# A minibinder against the RelE endonuclease

The target is RelE from Nocardiopsaceae, the mRNA-degrading endonuclease of a RelBE toxin-antitoxin system. The chain shown may be one domain of the protein.

Target sequence: MRPITLEPLARRQIQELPATEADEVATALLSLASADDPTLEVDPYMPGGVGPIPYHGVLLTARVEAVVTLYVDHVRVVAVRPRT

Starting minibinder, 93 residues: SPLSPEVQALLDRAAEILREMEAVKRGERGGLSEAERPRELFRLQQELVSTFRELLAASPEAFENAPESLAERGADVDSEFFKAAVEVVRAEQ

The site combines helix, strand and loop residues. Target Pro52, Ile53, Tyr55, Leu70 and Val72 offer largely nonpolar surface, while Arg2, Asp37, Thr39 and Asp73 supply polar groups. The binder meets them with helices 2 and 4.

Structures and changes in binding are all computed here, and none is an experimental measurement. Each candidate carries one new mutation and is compared with the baseline, the best design up to that point.

## 1. P38E

Binder Pro38, in helix 2, rests against target Tyr55. Replacing it with glutamate is predicted to impair binding severely, and no reliable bound arrangement emerges. A likely reason is that a charged side chain makes a poor substitute for a nonpolar ring beside tyrosine. The starting design remains the baseline.

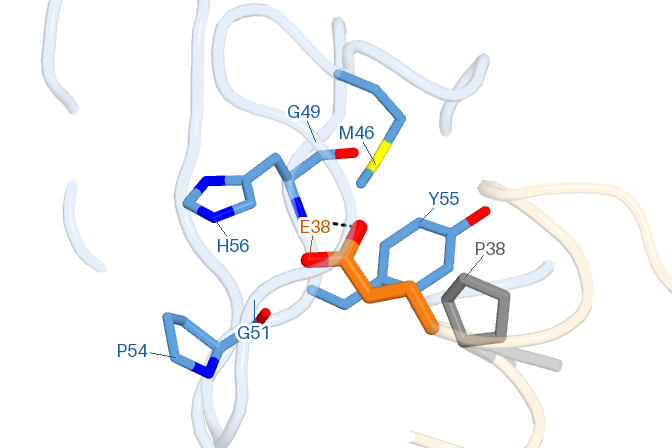
P38E, with the old side chain in gray, the new one in orange, and target residues including Met46, Pro54 and Tyr55 in blue. These views use one predicted model apiece and draw its polar contacts as dashes; some don't hold up in repeat predictions, and the text doesn't count them.

## 2. E80N

In binder helix 4, Glu80 lies against target Pro52. The candidate with asparagine here is predicted to bind much worse and is dropped. Its position on the target is uncertain, and the effect of a shorter side chain cannot be separated from that of the lost charge.

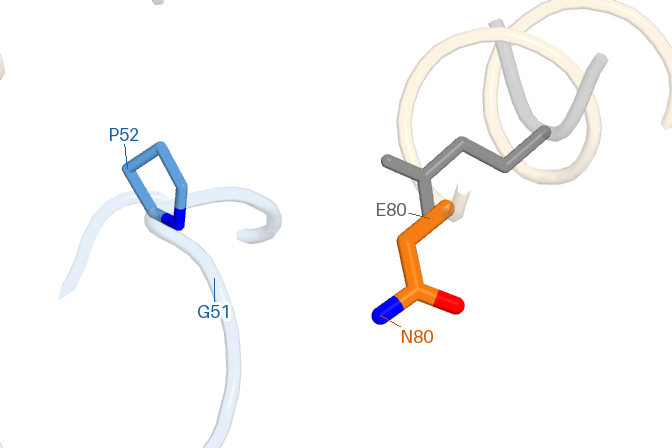
E80N beside target Gly51 and Pro52.

## 3. Q45V

Valine replaces binder Gln45, a helix 2 residue touching target Ile53 and Val72. Predicted affinity decreases sharply, leaving no dependable model of the complex. Valine is shorter and less suited to a helix, and either property could be responsible. Glutamine stays.

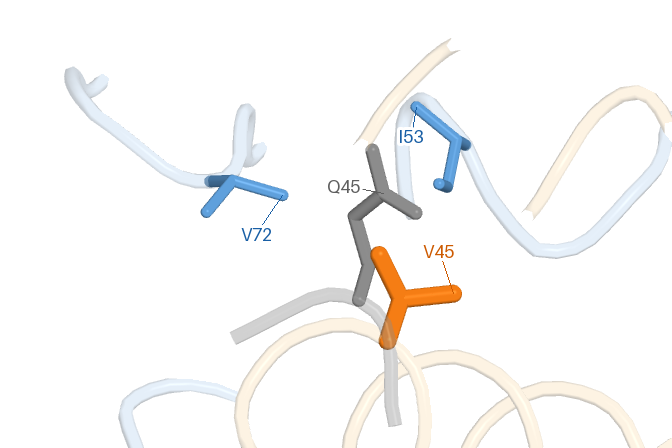
Q45V with target Ile53 and Val72.

## 4. F42W

Binder Phe42 projects from helix 2 among target Pro38, Thr39, Leu70, Tyr71 and Val72. Enlarging it to tryptophan is predicted to impair binding greatly. The binder can no longer be placed with confidence, perhaps because the double ring overfills a space that accommodates phenylalanine. The baseline is unchanged.

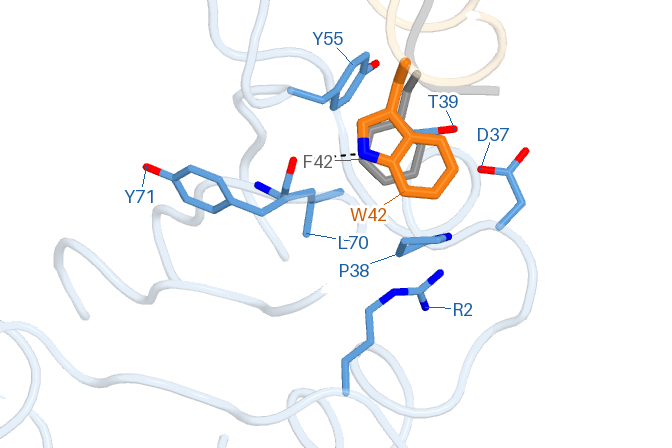
F42W among target residues including Pro38, Thr39, Leu70 and Tyr71.

## 5. Q46M

Binder Gln46, in helix 2, hydrogen-bonds to target Arg2 and touches Val72. With methionine in its place, the candidate is predicted to bind better and becomes the baseline.

The methionine keeps the contact with target Val72 and also lies against Asp37. The bond to Arg2 disappears, as does the contact between binder Gln45 and target Ile53. Flexible nonpolar packing may be worth more here than a hydrogen bond for which water competes.

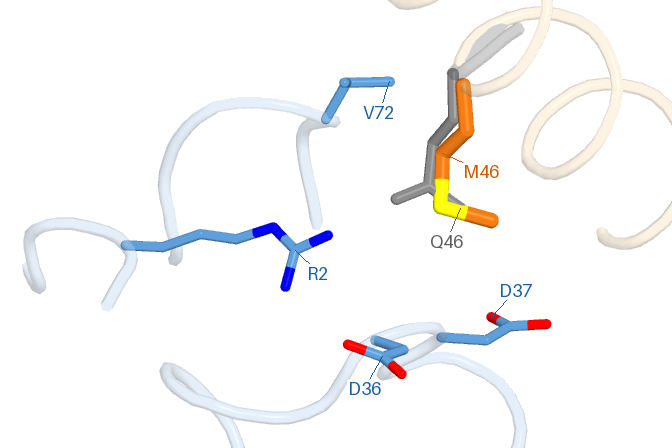
Q46M with target Arg2, Asp36, Asp37 and Val72.

## 6. E80P

In the current baseline, binder Glu80 only grazes target Pro52. Mutation to proline decreases predicted affinity and is not kept. The proline makes no lasting target contact, although binder Phe42 gains one with target Tyr55. Lacking a backbone amide hydrogen, proline may disturb helix 4.

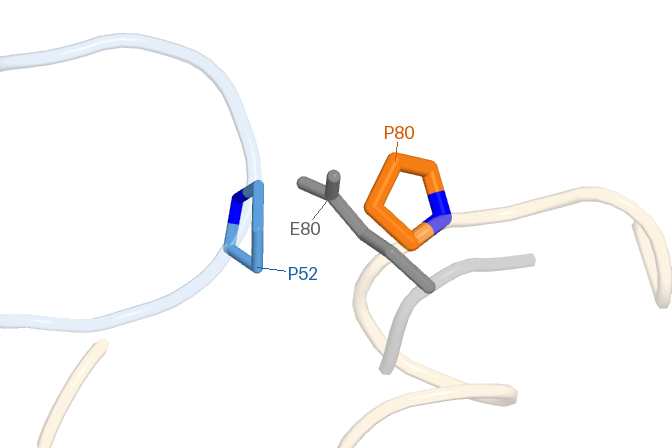
E80P and target Pro52.

## 7. A35D

Binder Ala35, near the start of helix 2, has no persistent contact with the target. Aspartate here is predicted to improve binding, and A35D joins Q46M in the baseline.

The aspartate has no regular partner either. Binder Phe42 gains contact with target Tyr55, but it also does so with E80P, so the contacts do not explain the gain. One possibility is that a negative charge stabilizes the amino end of the helix.

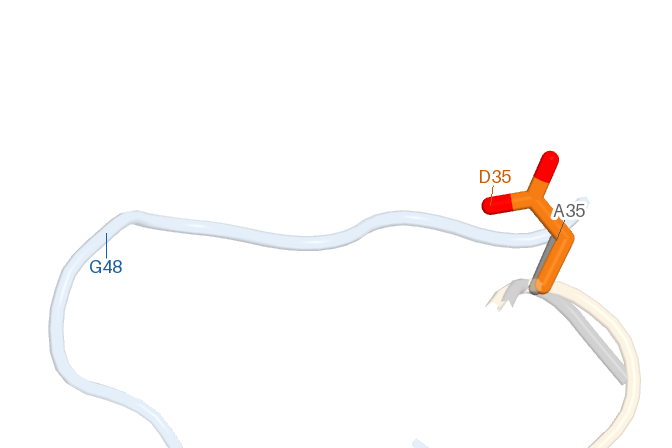
A35D and target Gly48.

## 8. V88N

This mutation puts asparagine in place of binder Val88, which meets target Asp73 from helix 4. The candidate is predicted to bind far worse and is set aside. Asn88 still touches Asp73, and binder Arg39 adds packing against target Tyr55, so no lost contact accounts for the decline. Asparagine's low helix propensity may contribute.

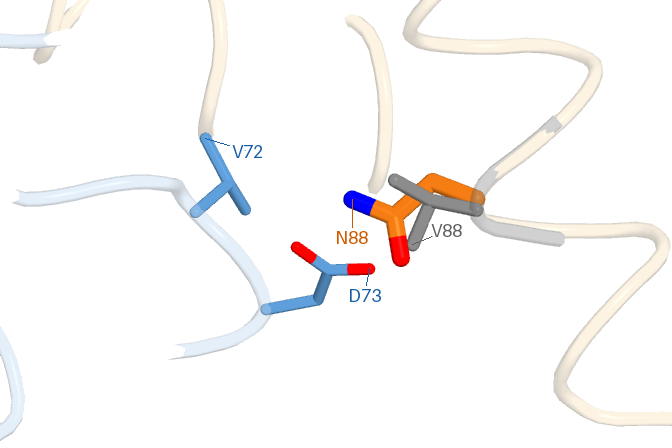
V88N near target Val72 and Asp73.

## 9. V49Y

Binder Val49, in helix 2, sits against target Val72. Tyrosine at this position brings a large decrease in predicted affinity. The ring reaches the same valine and finds no further partner, which suggests that it adds bulk without useful packing. Val49 is retained.

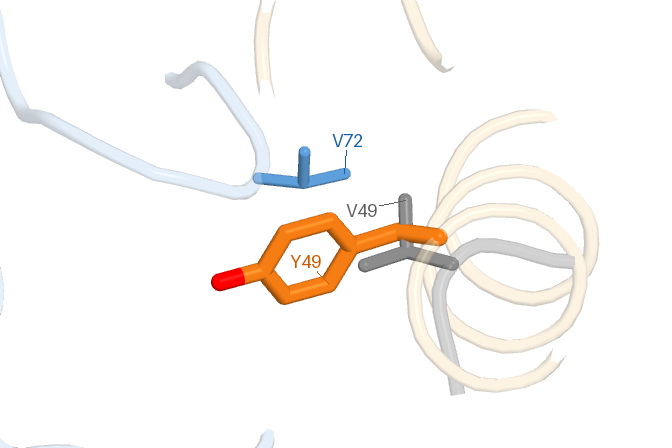
V49Y beside target Val72.

## 10. R39L

From helix 2, binder Arg39 hydrogen-bonds to the backbone and side chain of target Thr39 and to Tyr55, while lying against Thr39 and Leu40. Leucine is predicted to impair binding heavily, and no trustworthy complex results. Its side chain cannot form hydrogen bonds, which probably accounts for much of the loss. Arginine stays.

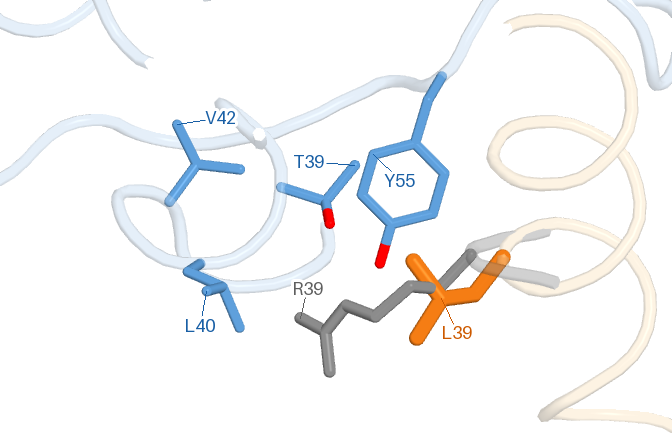
R39L with target Thr39, Leu40, Val42 and Tyr55.

## 11. L41D

Aspartate replaces binder Leu41, a helix 2 residue in contact with target Pro52. This candidate is predicted to bind worse and is discarded. Asp41 loses the proline and merely brushes target Ile53. A short, charged side chain seems ill suited to covering this nonpolar loop.

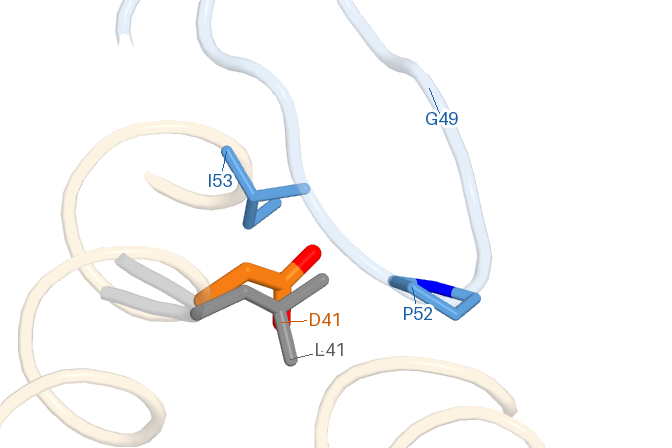
L41D with target Gly49, Pro52 and Ile53.

## 12. L41R

Binder Leu41, still resting on target Pro52, now becomes arginine. Predicted affinity decreases steeply, so the baseline keeps leucine.

Arg41 makes only marginal contact with Pro52, and target Ile53 exchanges binder Phe81 for Ala84 as a partner. Since both charges fare poorly at position 41, the likely requirement is nonpolar surface against the proline.

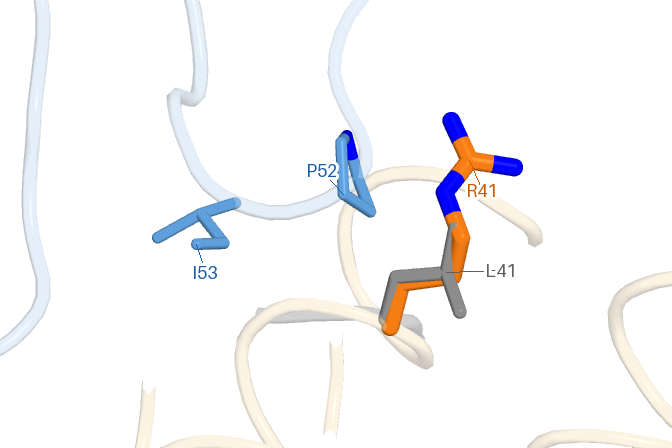
L41R beside target Pro52 and Ile53.

## 13. V49M

Methionine takes the place of binder Val49, the neighbor of target Val72. The mutation is predicted to impair binding strongly and is not adopted. The bound geometry is too uncertain to interpret, but together with V49Y the result suggests that this position tolerates larger side chains poorly, even flexible ones.

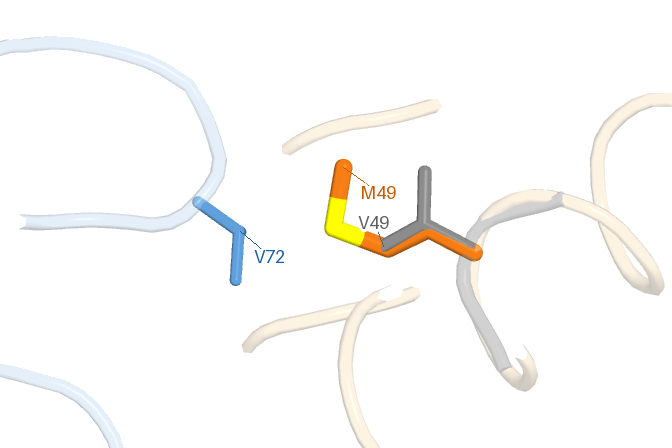
V49M and target Val72.

## 14. P38F

Binder Pro38 touches target Met46 and Tyr55 in the present baseline. When it becomes phenylalanine, predicted affinity increases, and P38F is carried forward with A35D and Q46M.

The ring keeps both partners and extends to target Gly51 and Pro52. Nearby, binder Glu34 meets target Met46, and binder Asp35 meets target Pro44. Binder Arg39 gains a hydrogen bond to the backbone of target Val42, while giving up its bond to the Thr39 side chain and its contact with Leu40. Binder Phe42 leaves target Tyr55.

Broader nonpolar coverage of the loop plausibly explains the gain and agrees with the poor result for glutamate, though the surrounding adjustments may also contribute.

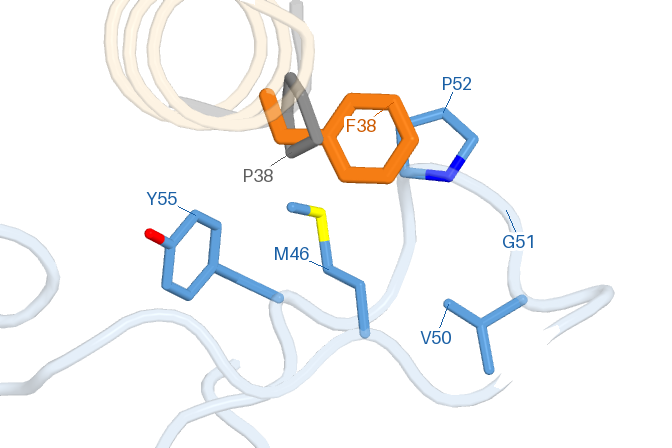
P38F among target Met46, Val50, Gly51, Pro52 and Tyr55.

## 15. D35L

Binder Asp35, now against target Pro44, is changed to leucine. The candidate is predicted to bind much worse, and aspartate is retained.

Leu35 touches target Pro44 and Met46, and binder Phe42 regains target Tyr55. However, binder Arg39 loses its bond to the target Val42 backbone and its packing against Tyr55. The added nonpolar contact apparently fails to offset the disturbed arginine or the loss of charge at the start of the helix.

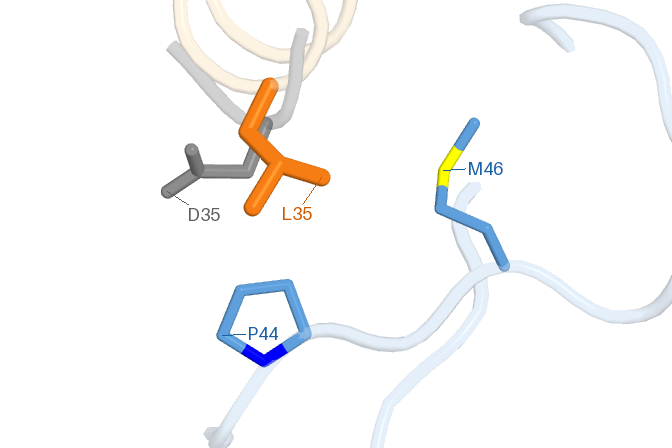
D35L with target Pro44 and Met46.

## 16. F81Y

Binder Phe81, in helix 4, covers target Pro52 and Ile53. Adding a hydroxyl to make tyrosine is predicted to impair binding greatly. Tyr81 keeps Pro52 but loses Ile53, while binder Phe42 picks up target Tyr55. The hydroxyl may be costly to bury, shifting the ring off the isoleucine. Phenylalanine stays.

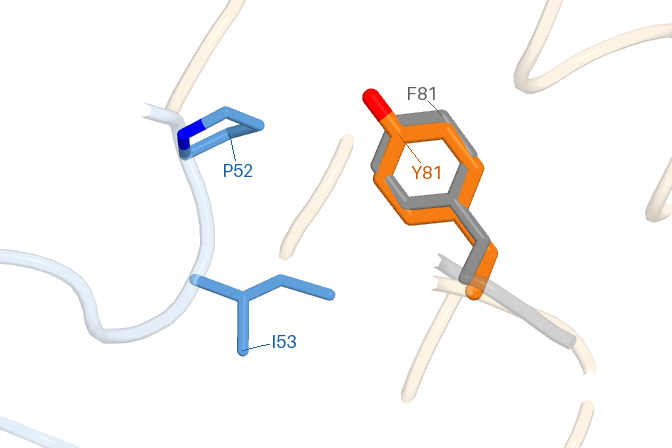
F81Y beside target Pro52 and Ile53.

## 17. A84M

Binder Ala84, in helix 4, contacts target Ile53. With methionine here, predicted affinity is essentially unchanged, and the baseline stands. Met84 touches the same isoleucine, which binder Gln45 and Glu80 now also reach, although Glu80 leaves target Pro52. The extra bulk appears to be accommodated without a net benefit.

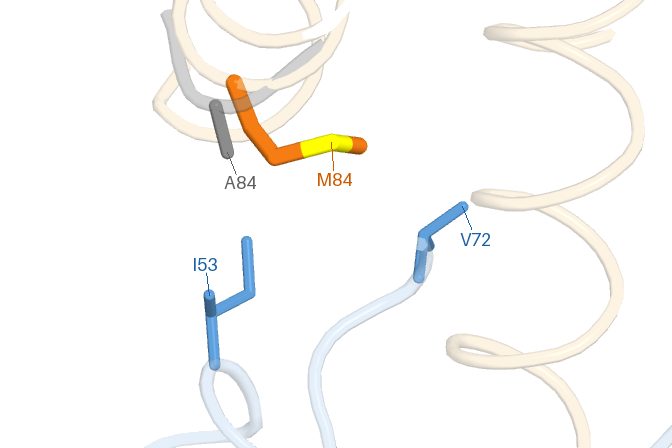
A84M with target Ile53 and Val72.

## The resulting design

The best design combines A35D, P38F and Q46M. It is predicted to bind far better than the starting minibinder, and its interface is modelled with confidence.

Final sequence: SPLSPEVQALLDRAAEILREMEAVKRGERGGLSEDERFRELFRLQMELVSTFRELLAASPEAFENAPESLAERGADVDSEFFKAAVEVVRAEQ

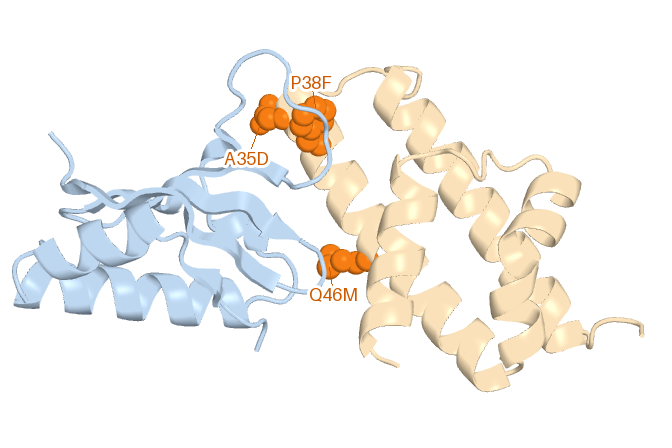
The whole final complex, with the target in pale blue, the binder in pale orange and the side chains introduced by A35D, P38F and Q46M as orange spheres.

## What RelE asks of a binder

The predictions favor an interface built mainly on binder helix 2. Phenylalanine suits position 38, where it spans target Met46, Gly51, Pro52 and Tyr55, and position 42, where it sits between target Pro38–Thr39 and Leu70–Val72. Arginine at 39 supplies hydrogen bonds to target Tyr55 and to the backbone of Thr39 and Val42. Binder Arg43 forms a modelled salt bridge with target Asp37, though no candidate tests its value.

Around target Val72, the favored binder residues are glutamine at 45, methionine at 46 and a compact valine at 49. The target's Pro52–Ile53 loop is best served by nonpolar cover from binder Leu41 and Phe81. Among the variants examined, the predictions also prefer aspartate at binder position 35, glutamate at 80 and valine at 88, while 84 accepts alanine or methionine.

They disfavor glutamate at 38, either charge at 41, larger side chains at 42 and 49, a hydroxyl on the ring at 81, and leucine at 35 or 39. Substitutions that lower helix propensity at 45, 80 and 88 also reduce predicted affinity, although their effect on the helices remains an inference.